Design review of a minibinder against an Acetobacteraceae Rap1a immunity protein domain-containing protein

Target sequence: MRALLLALLLVSGGAAAQGPDSTAAILPGCRAHLEGRHDRLEAEGICLGRLAVLLSNLDLIGACPPARPEIRPTLRILVDYMEKRPERWGEPFGRFGAEALRAAWPCPAAGR

Starting binder, 70 residues: SEVLEAIRELIEILRDEDSLPMFLLREAVERGSSLDTLMDIVSYVIYEIPNPEARRLFAEIKRMYREATQ

Here is the predicted structure of the unmutated complex.
């Protein structure tokens, strides 16, 4: 009885990653922005804000763009990467987006 | 809340900005969006709009937000 309750709590904790931070939750606002639709203003703002956080922390996430990235071209990179991988839309947007940016902007090997 | 009042101060600092980031922020505040949503939009505002006073206030807003959610 007590072990089952502890196992349910651990499983519930793991399931928390499928909430409002998931790629599935955020991606529709990203599409709306890229398509020039402003019928989902809050969702659009969430997407653009999450992207801005990634772009303000590129050194932490390990991406090396050649110049300061602009929002719209970078968002296209993220959306294209994520649309090719719909089986992963349960993952947190930030982690999945950071992976996309590392793939687009690989860093050179530090000091050979 | 203290964080919301600081976000309203940020809007006042940027009162002459009429770009998309500021439109989204004003709309989100007017509609009573959650603090988490407001922090996302403020991050977009700060990335797009070069303003040293706004950036200093944003550092304060981030600190207040961390304290309020811990």
């Amino acid at each position: 009885m007590r072990a089952l309750l502890l196992a349910l709590l651990l499983v519930s904790g793991g399931a928390a990653a499928q909430g409002p931070d998931s790629t599935a939750a955020i991606l529709p606002g990203c599409r709306a922005h890229l398509e020039g639709r402003h019928d989902r203003l809050e969702a659009e703002g969430i997407c653009l804000g999450r992207l801005a956080v990634l772009l303000s922390n590129l050194d932490l996430i390990g991406a090396c763009p050649p110049a300061r990235p602009e929002i719209r071209p970078t968002l296209r990179i993220l959306v294209d990467y994520m649309e090719k991988r719909p089986e992963r839309w349960g993952e947190p947007f930030g982690r999945f987006g950071a992976e996309a940016l590392r793939a687009a902007w690989p860093c050179p090997a530090a000091g050979r | 809340s203290e964080v919301l009042e600081a976000i309203r101060e940020l809007i006042e600092i940027l009162r002459d900005e009429d770009s998309l980031p500021m439109f989204l922020l004003r709309e989100a505040v007017e509609r009573g969006s959650s603090l988490d949503t407001l922090m996302d939009i403020v991050s977009y505002v700060i990335y797009e709009i070069p303003n040293p006073e706004a950036r200093r206030l944003f550092a304060e807003i981030k600190r207040m937000y961390r304290e309020a959610t811990q």

The site is mostly helical. One target helix presents Leu41, Ile46 and Leu48 among the small Gly45, Gly49 and Ala52 and the charged Glu42, Glu44 and Arg50. The target's His33 and His38 border this surface, as do Arg68, Pro69 and Ile71, and the binder meets it with its second and third helices. All structures and shifts in binding described here come from computation, not measurement.

The first variant, F58W, is a far poorer predicted binder than the starting design. Binder Phe58, in the fourth helix, has no consistent contact with the target, yet with tryptophan there the complex cannot be modelled reliably. The contacts do not explain this, though the larger ring may disturb the binder's own packing. The starting design remains the incumbent, the best design so far.

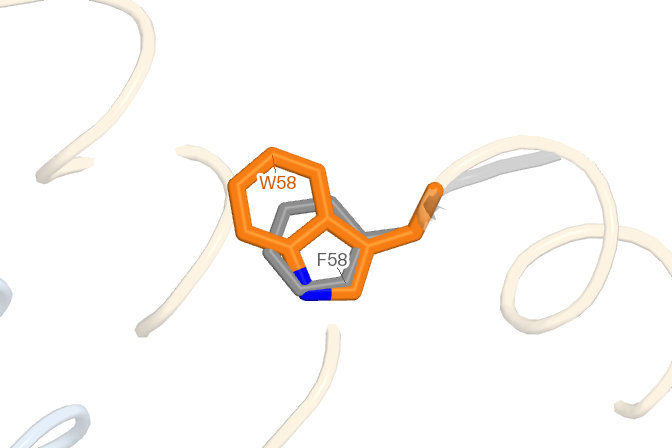
F58W is laid onto the incumbent's pose, with the old side chain gray and the new one orange; target residues, blue in close-ups, are too distant to be drawn. Throughout, dashed lines are the polar contacts of just the one model drawn; some don't hold up in repeat predictions, and the text doesn't count them.

Combining S33N and Y47Q is predicted to impair binding severely, and neither is kept. Binder Ser33, in a loop, hydrogen-bonds to target Glu42. Binder Tyr47, in the third helix, lies against target Ala52, Leu55, Arg68 and Ile71, with a backbone hydrogen bond to Arg68 and another bond to the backbone of Pro69. The variant has no dependable placement. Glutamine probably cannot cover the surface that the ring does, but either change could be responsible.

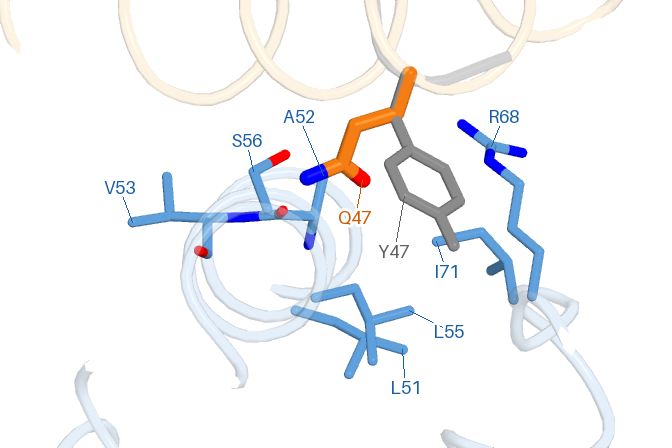
Y47Q is overlaid on the incumbent's pose near target Ala52, Leu55, Arg68 and Ile71.

L20F gives a better predicted binder and becomes the incumbent. In the binder's second helix, Leu20 only grazes target His33 and Glu44, whereas Phe20 rests against both and reaches His38. Binder Asp40 also gains contact with target Ile46. A broad, flat ring plausibly suits the two histidines better than a branched aliphatic side chain does.

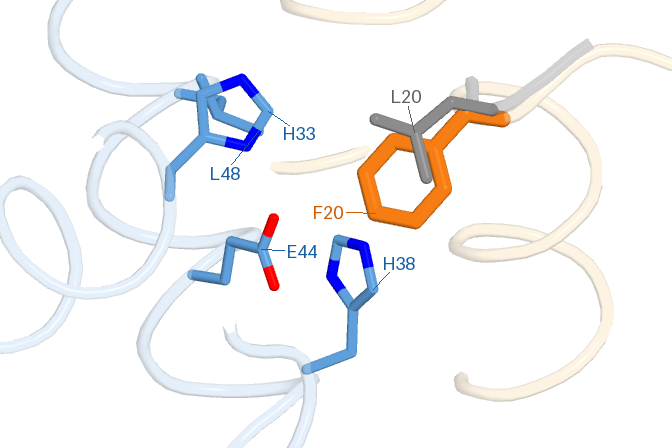
L20F is shown with target His33, His38, Glu44 and Leu48.

With S33A and I41L together, the design is a much poorer predicted binder, so the incumbent stands. Binder Ala33 lacks the hydroxyl that bonded to target Glu42. In the third helix, the new leucine still sits on target Gly45, as isoleucine did, but binder Asp40 loses its contact with target Ile46. The missing hydrogen bond, an altered fit over the glycine, or both may account for the loss.

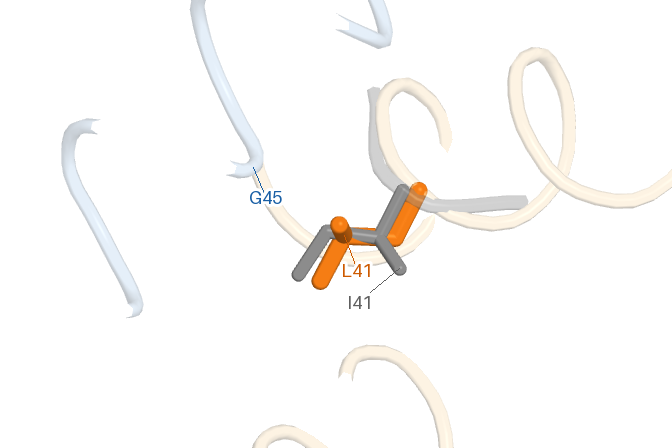
The binder's I41L change is shown beside target Gly45.

The pair Y44M and Y47V is predicted to impair binding greatly and is dropped. Binder Tyr44 lies on target Leu48 and Ile71, about a helical turn from Tyr47, so the two rings cover adjoining hydrophobic patches. Without them, no trustworthy complex emerges. Both replacements are nonpolar, which suggests that hydrophobicity alone is insufficient at one or both positions.

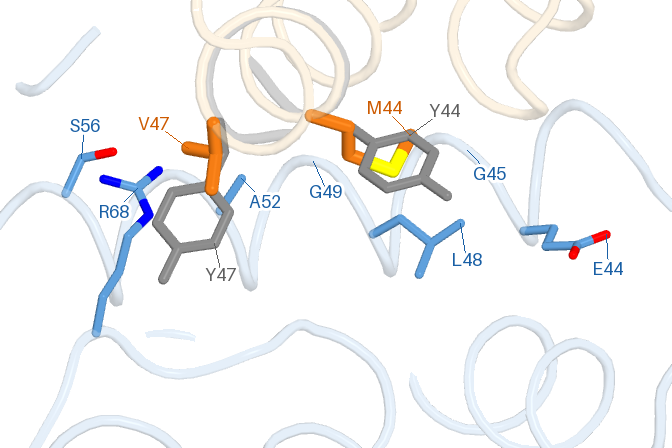
Y44M and Y47V are superimposed on the incumbent's pose near target Gly45, Leu48, Ala52 and Arg68.

Y44Q alone makes a far poorer predicted binder and is not retained. The ring that spanned target Leu48 and Ile71 is gone, and the binder's position becomes uncertain even with its Tyr47 intact. A flexible, polar amide is probably a weak match for those aliphatic side chains.

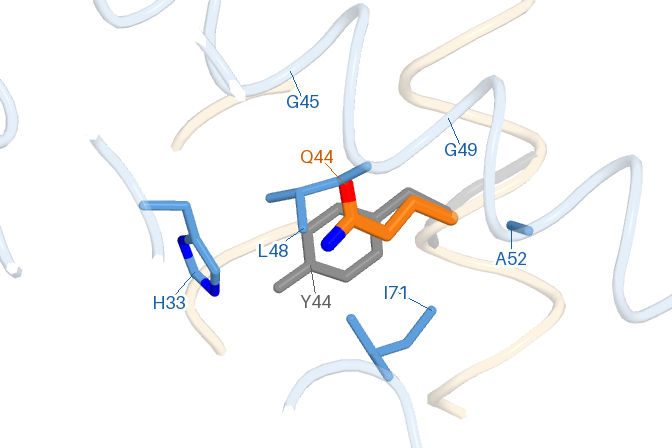
Y44Q is placed on the incumbent's pose among target Gly45, Leu48, Ala52 and Ile71.

R31L is predicted to improve binding greatly, and it joins L20F in the incumbent. Binder Arg31, in the second helix, only brushes target Leu41, and Leu31 has no persistent target contact, so the interface does not explain the gain. Leucine might stabilize the helix or its packing within the binder.

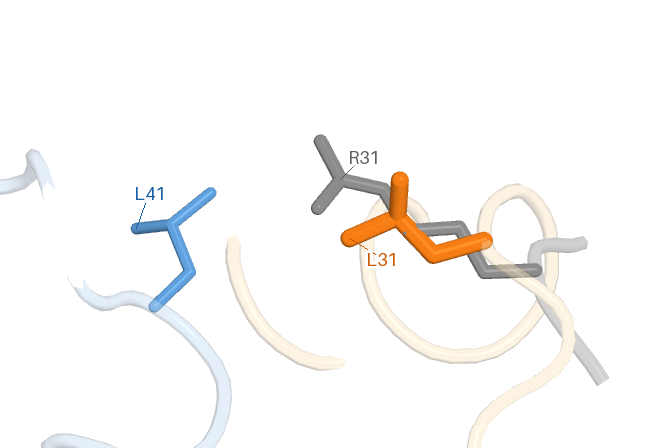
R31L is shown with target Leu41.

Against this incumbent, Y47H is a much poorer predicted binder and is set aside. No reliable bound arrangement is found. Histidine is aromatic and can form hydrogen bonds, but it is shorter and more polar than tyrosine. It may be unable to cover target Ala52, Leu55 and Ile71 while also reaching the backbone of Pro69.

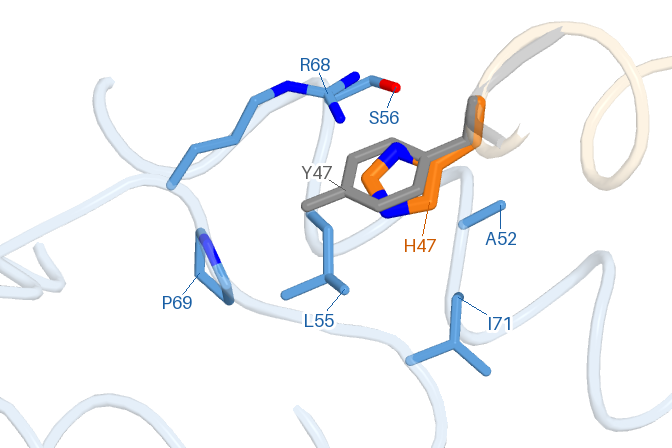
Y47H is overlaid on the incumbent's pose beside target Ala52, Leu55, Arg68, Pro69 and Ile71.

Together, Y47M and R55D are predicted to impair binding sharply, leaving the incumbent unchanged. Binder Met47 still contacts target Ala52, Leu55 and Ile71 and adds Ser56, but it gives up the packing against Arg68 and both hydrogen bonds. Binder Tyr44 also loses target Ile71. In the fourth helix, binder Arg55 lies near the like-charged target Arg68 in the starting design, so an acid there might seem helpful. However, neither the incumbent's Arg55 nor the new Asp55 holds a stable target contact. The lost tyrosine interactions are a plausible cause, although the two changes are not separated.

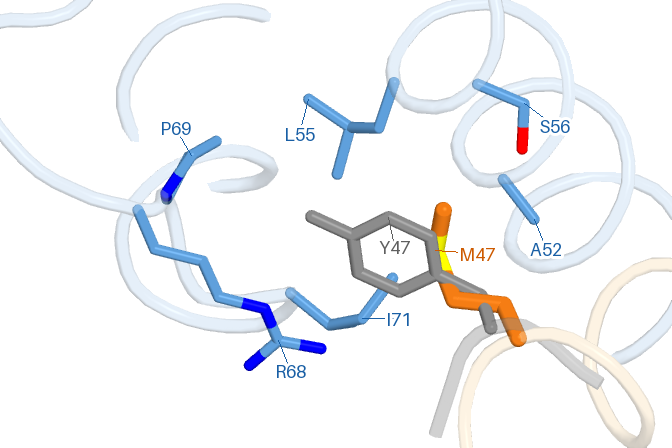
Y47M is shown with target Ala52, Leu55, Ser56, Arg68, Pro69 and Ile71.

The variant carrying F20S and Y44N is a poorer predicted binder and is not adopted. Binder Ser20 loses the phenylalanine's contacts with target His33, His38 and Glu44, while binder Asn44 keeps target Leu48 but not Ile71. Both changes shrink the contact surface, which probably contributes. The contacts leave unclear why the penalty is milder than for Y44Q, though that change was made before R31L was present.

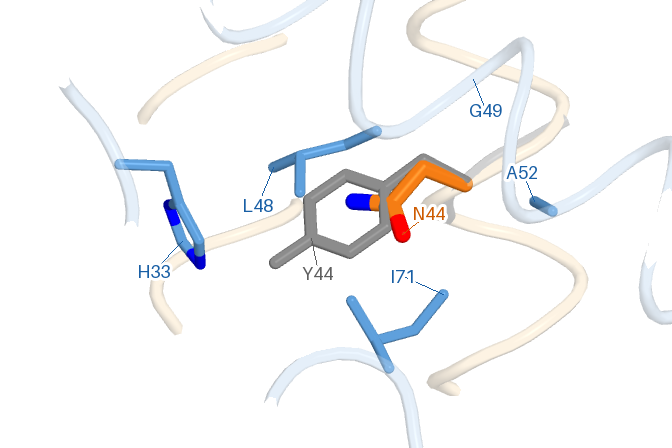
Y44N is shown near target His33, Leu48, Ala52 and Ile71.

Y47E is predicted to impair binding heavily and is discarded. The model no longer places the binder with any certainty. Glutamate could in principle pair with target Arg68, but the tyrosine also covers target Ala52, Leu55 and Ile71, where burying a charge is likely to be costly.

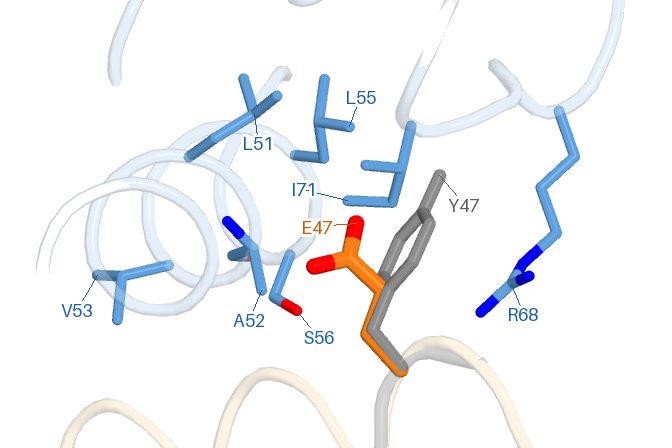
Y47E is laid onto the incumbent's pose near target Ala52, Leu55, Arg68 and Ile71.

Y47I yields a far poorer predicted binder, and the incumbent stays. Here too the bound arrangement is uncertain. Isoleucine matches the nonpolar character of target Leu55 and Ile71, but it is short, branched near the backbone and has no hydroxyl. The position seems to need reach and hydrogen bonding as well as hydrophobic surface.

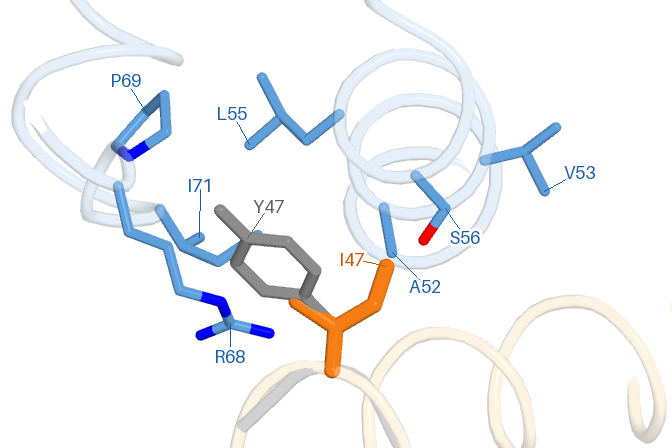
Y47I is superimposed on the incumbent's pose with target Ala52, Leu55, Pro69 and Ile71.

With Y47D, the design is a much poorer predicted binder, so tyrosine is retained. As with glutamate, no dependable complex results. Aspartate brings the same charge on a shorter side chain, and the nearby target Arg68 apparently cannot compensate for the lost ring.

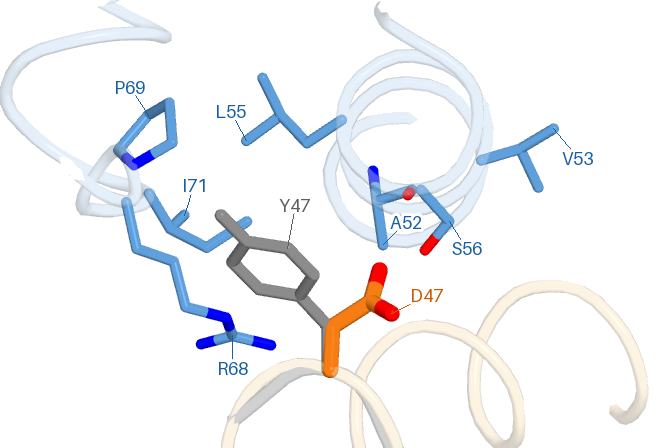
Y47D is placed on the incumbent's pose beside target Ala52, Leu55, Arg68 and Pro69.

I41T is predicted to impair binding severely and is not carried forward. Binder Ile41 fits against target Gly45, which threonine only skims. Because glycine has no side chain, the binder must supply the bulk for close packing here. Threonine keeps isoleucine's branching but is smaller and polar, and probably leaves the space underfilled.

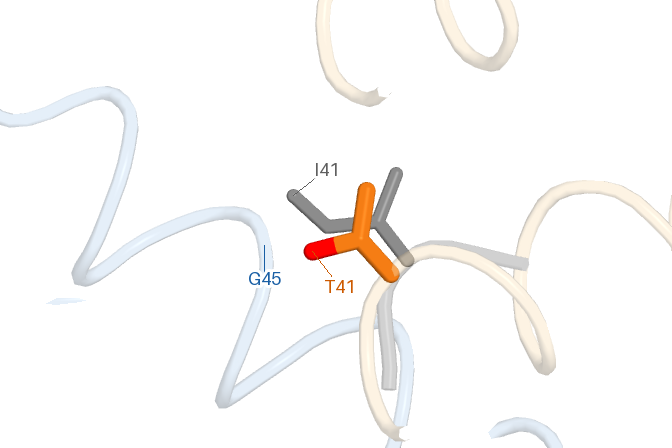
I41T is shown opposite target Gly45.

Pairing F20I with D40V produces a far poorer predicted binder, and both are dropped. Binder Ile20 has no lasting contact where phenylalanine met target His33, His38 and Glu44. In the third helix, binder Val40 keeps the packing against target Ile46 and Arg50 and adds Gly49, but cannot form aspartate's salt bridge with Arg50. The added contact apparently does not offset the loss of the ring and the charge pair, whose separate costs are unknown.

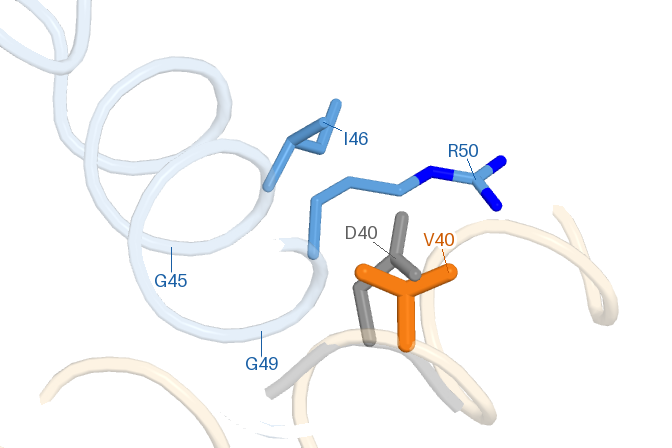
D40V is shown with target Gly45, Ile46, Gly49 and Arg50.

The combination of E27N and S43A is predicted to improve binding, and both enter the incumbent. In the second helix, binder Glu27 rests on target Leu41, which Asn27 touches only lightly. In the third, binder Ala43 just grazes target Gly49, Ala52 and Val53, as serine did. No new contact explains the gain. Alanine favors helices and may suit that nonpolar patch, while asparagine removes a charge beside a leucine, but neither change can be credited alone.

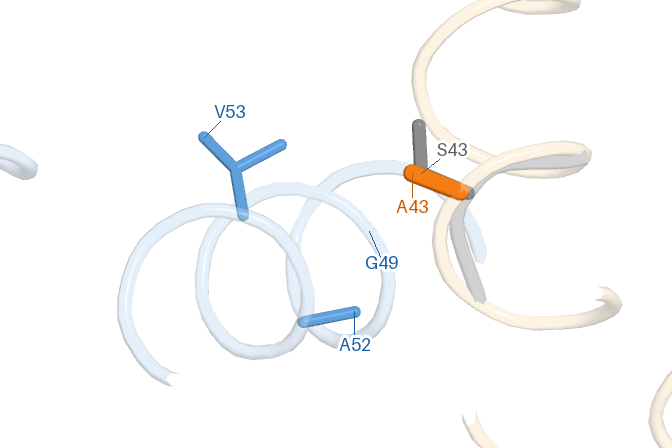
S43A is shown facing target Gly49, Ala52 and Val53.

The best design overall carries L20F, E27N, R31L and S43A. It is a far better predicted binder than the starting design, and its interface is modelled with confidence.

Final sequence: SEVLEAIRELIEILRDEDSFPMFLLRNAVELGSSLDTLMDIVAYVIYEIPNPEARRLFAEIKRMYREATQ

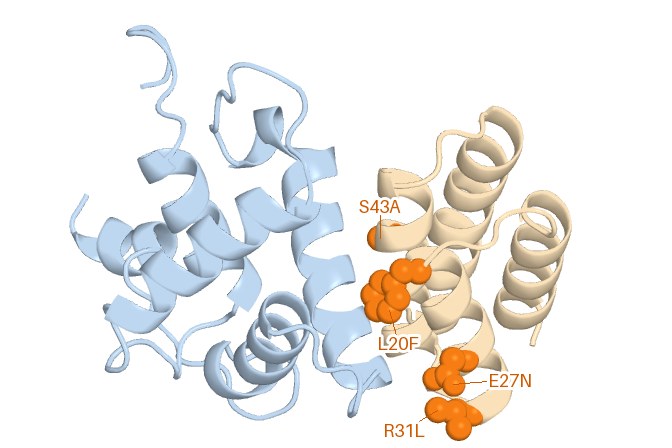
The whole final complex is shown with the target pale blue, the binder pale orange and the side chains changed by L20F, E27N, R31L and S43A as orange spheres.

The predictions favor a binder whose third helix carries two tyrosines: Tyr44 across target Leu48 and Ile71, and Tyr47 combining nonpolar packing with hydrogen bonds to target Arg68 and Pro69. On the same helix, they favor a bulky, nonpolar Ile41 over target Gly45. The binder's Asp40 salt bridge to target Arg50 and its Ser33 hydrogen bond to target Glu42 look worth keeping, although each is changed only alongside another residue. In the second helix, aromatic Phe20 is preferred against the target's histidines. Binder Phe23 and Leu24 on target Leu41, binder Thr37 on target Glu42 and Ile46, and binder Glu48 on target Ile71 complete the interface but are untested. The binder's Leu31, and Asn27 with Ala43, are favored despite little direct contact.

On the binder, the predictions argue against smaller or acidic replacements for Tyr47, amides in place of Tyr44, threonine in place of Ile41, and tryptophan in place of Phe58, even though that position lies away from the target.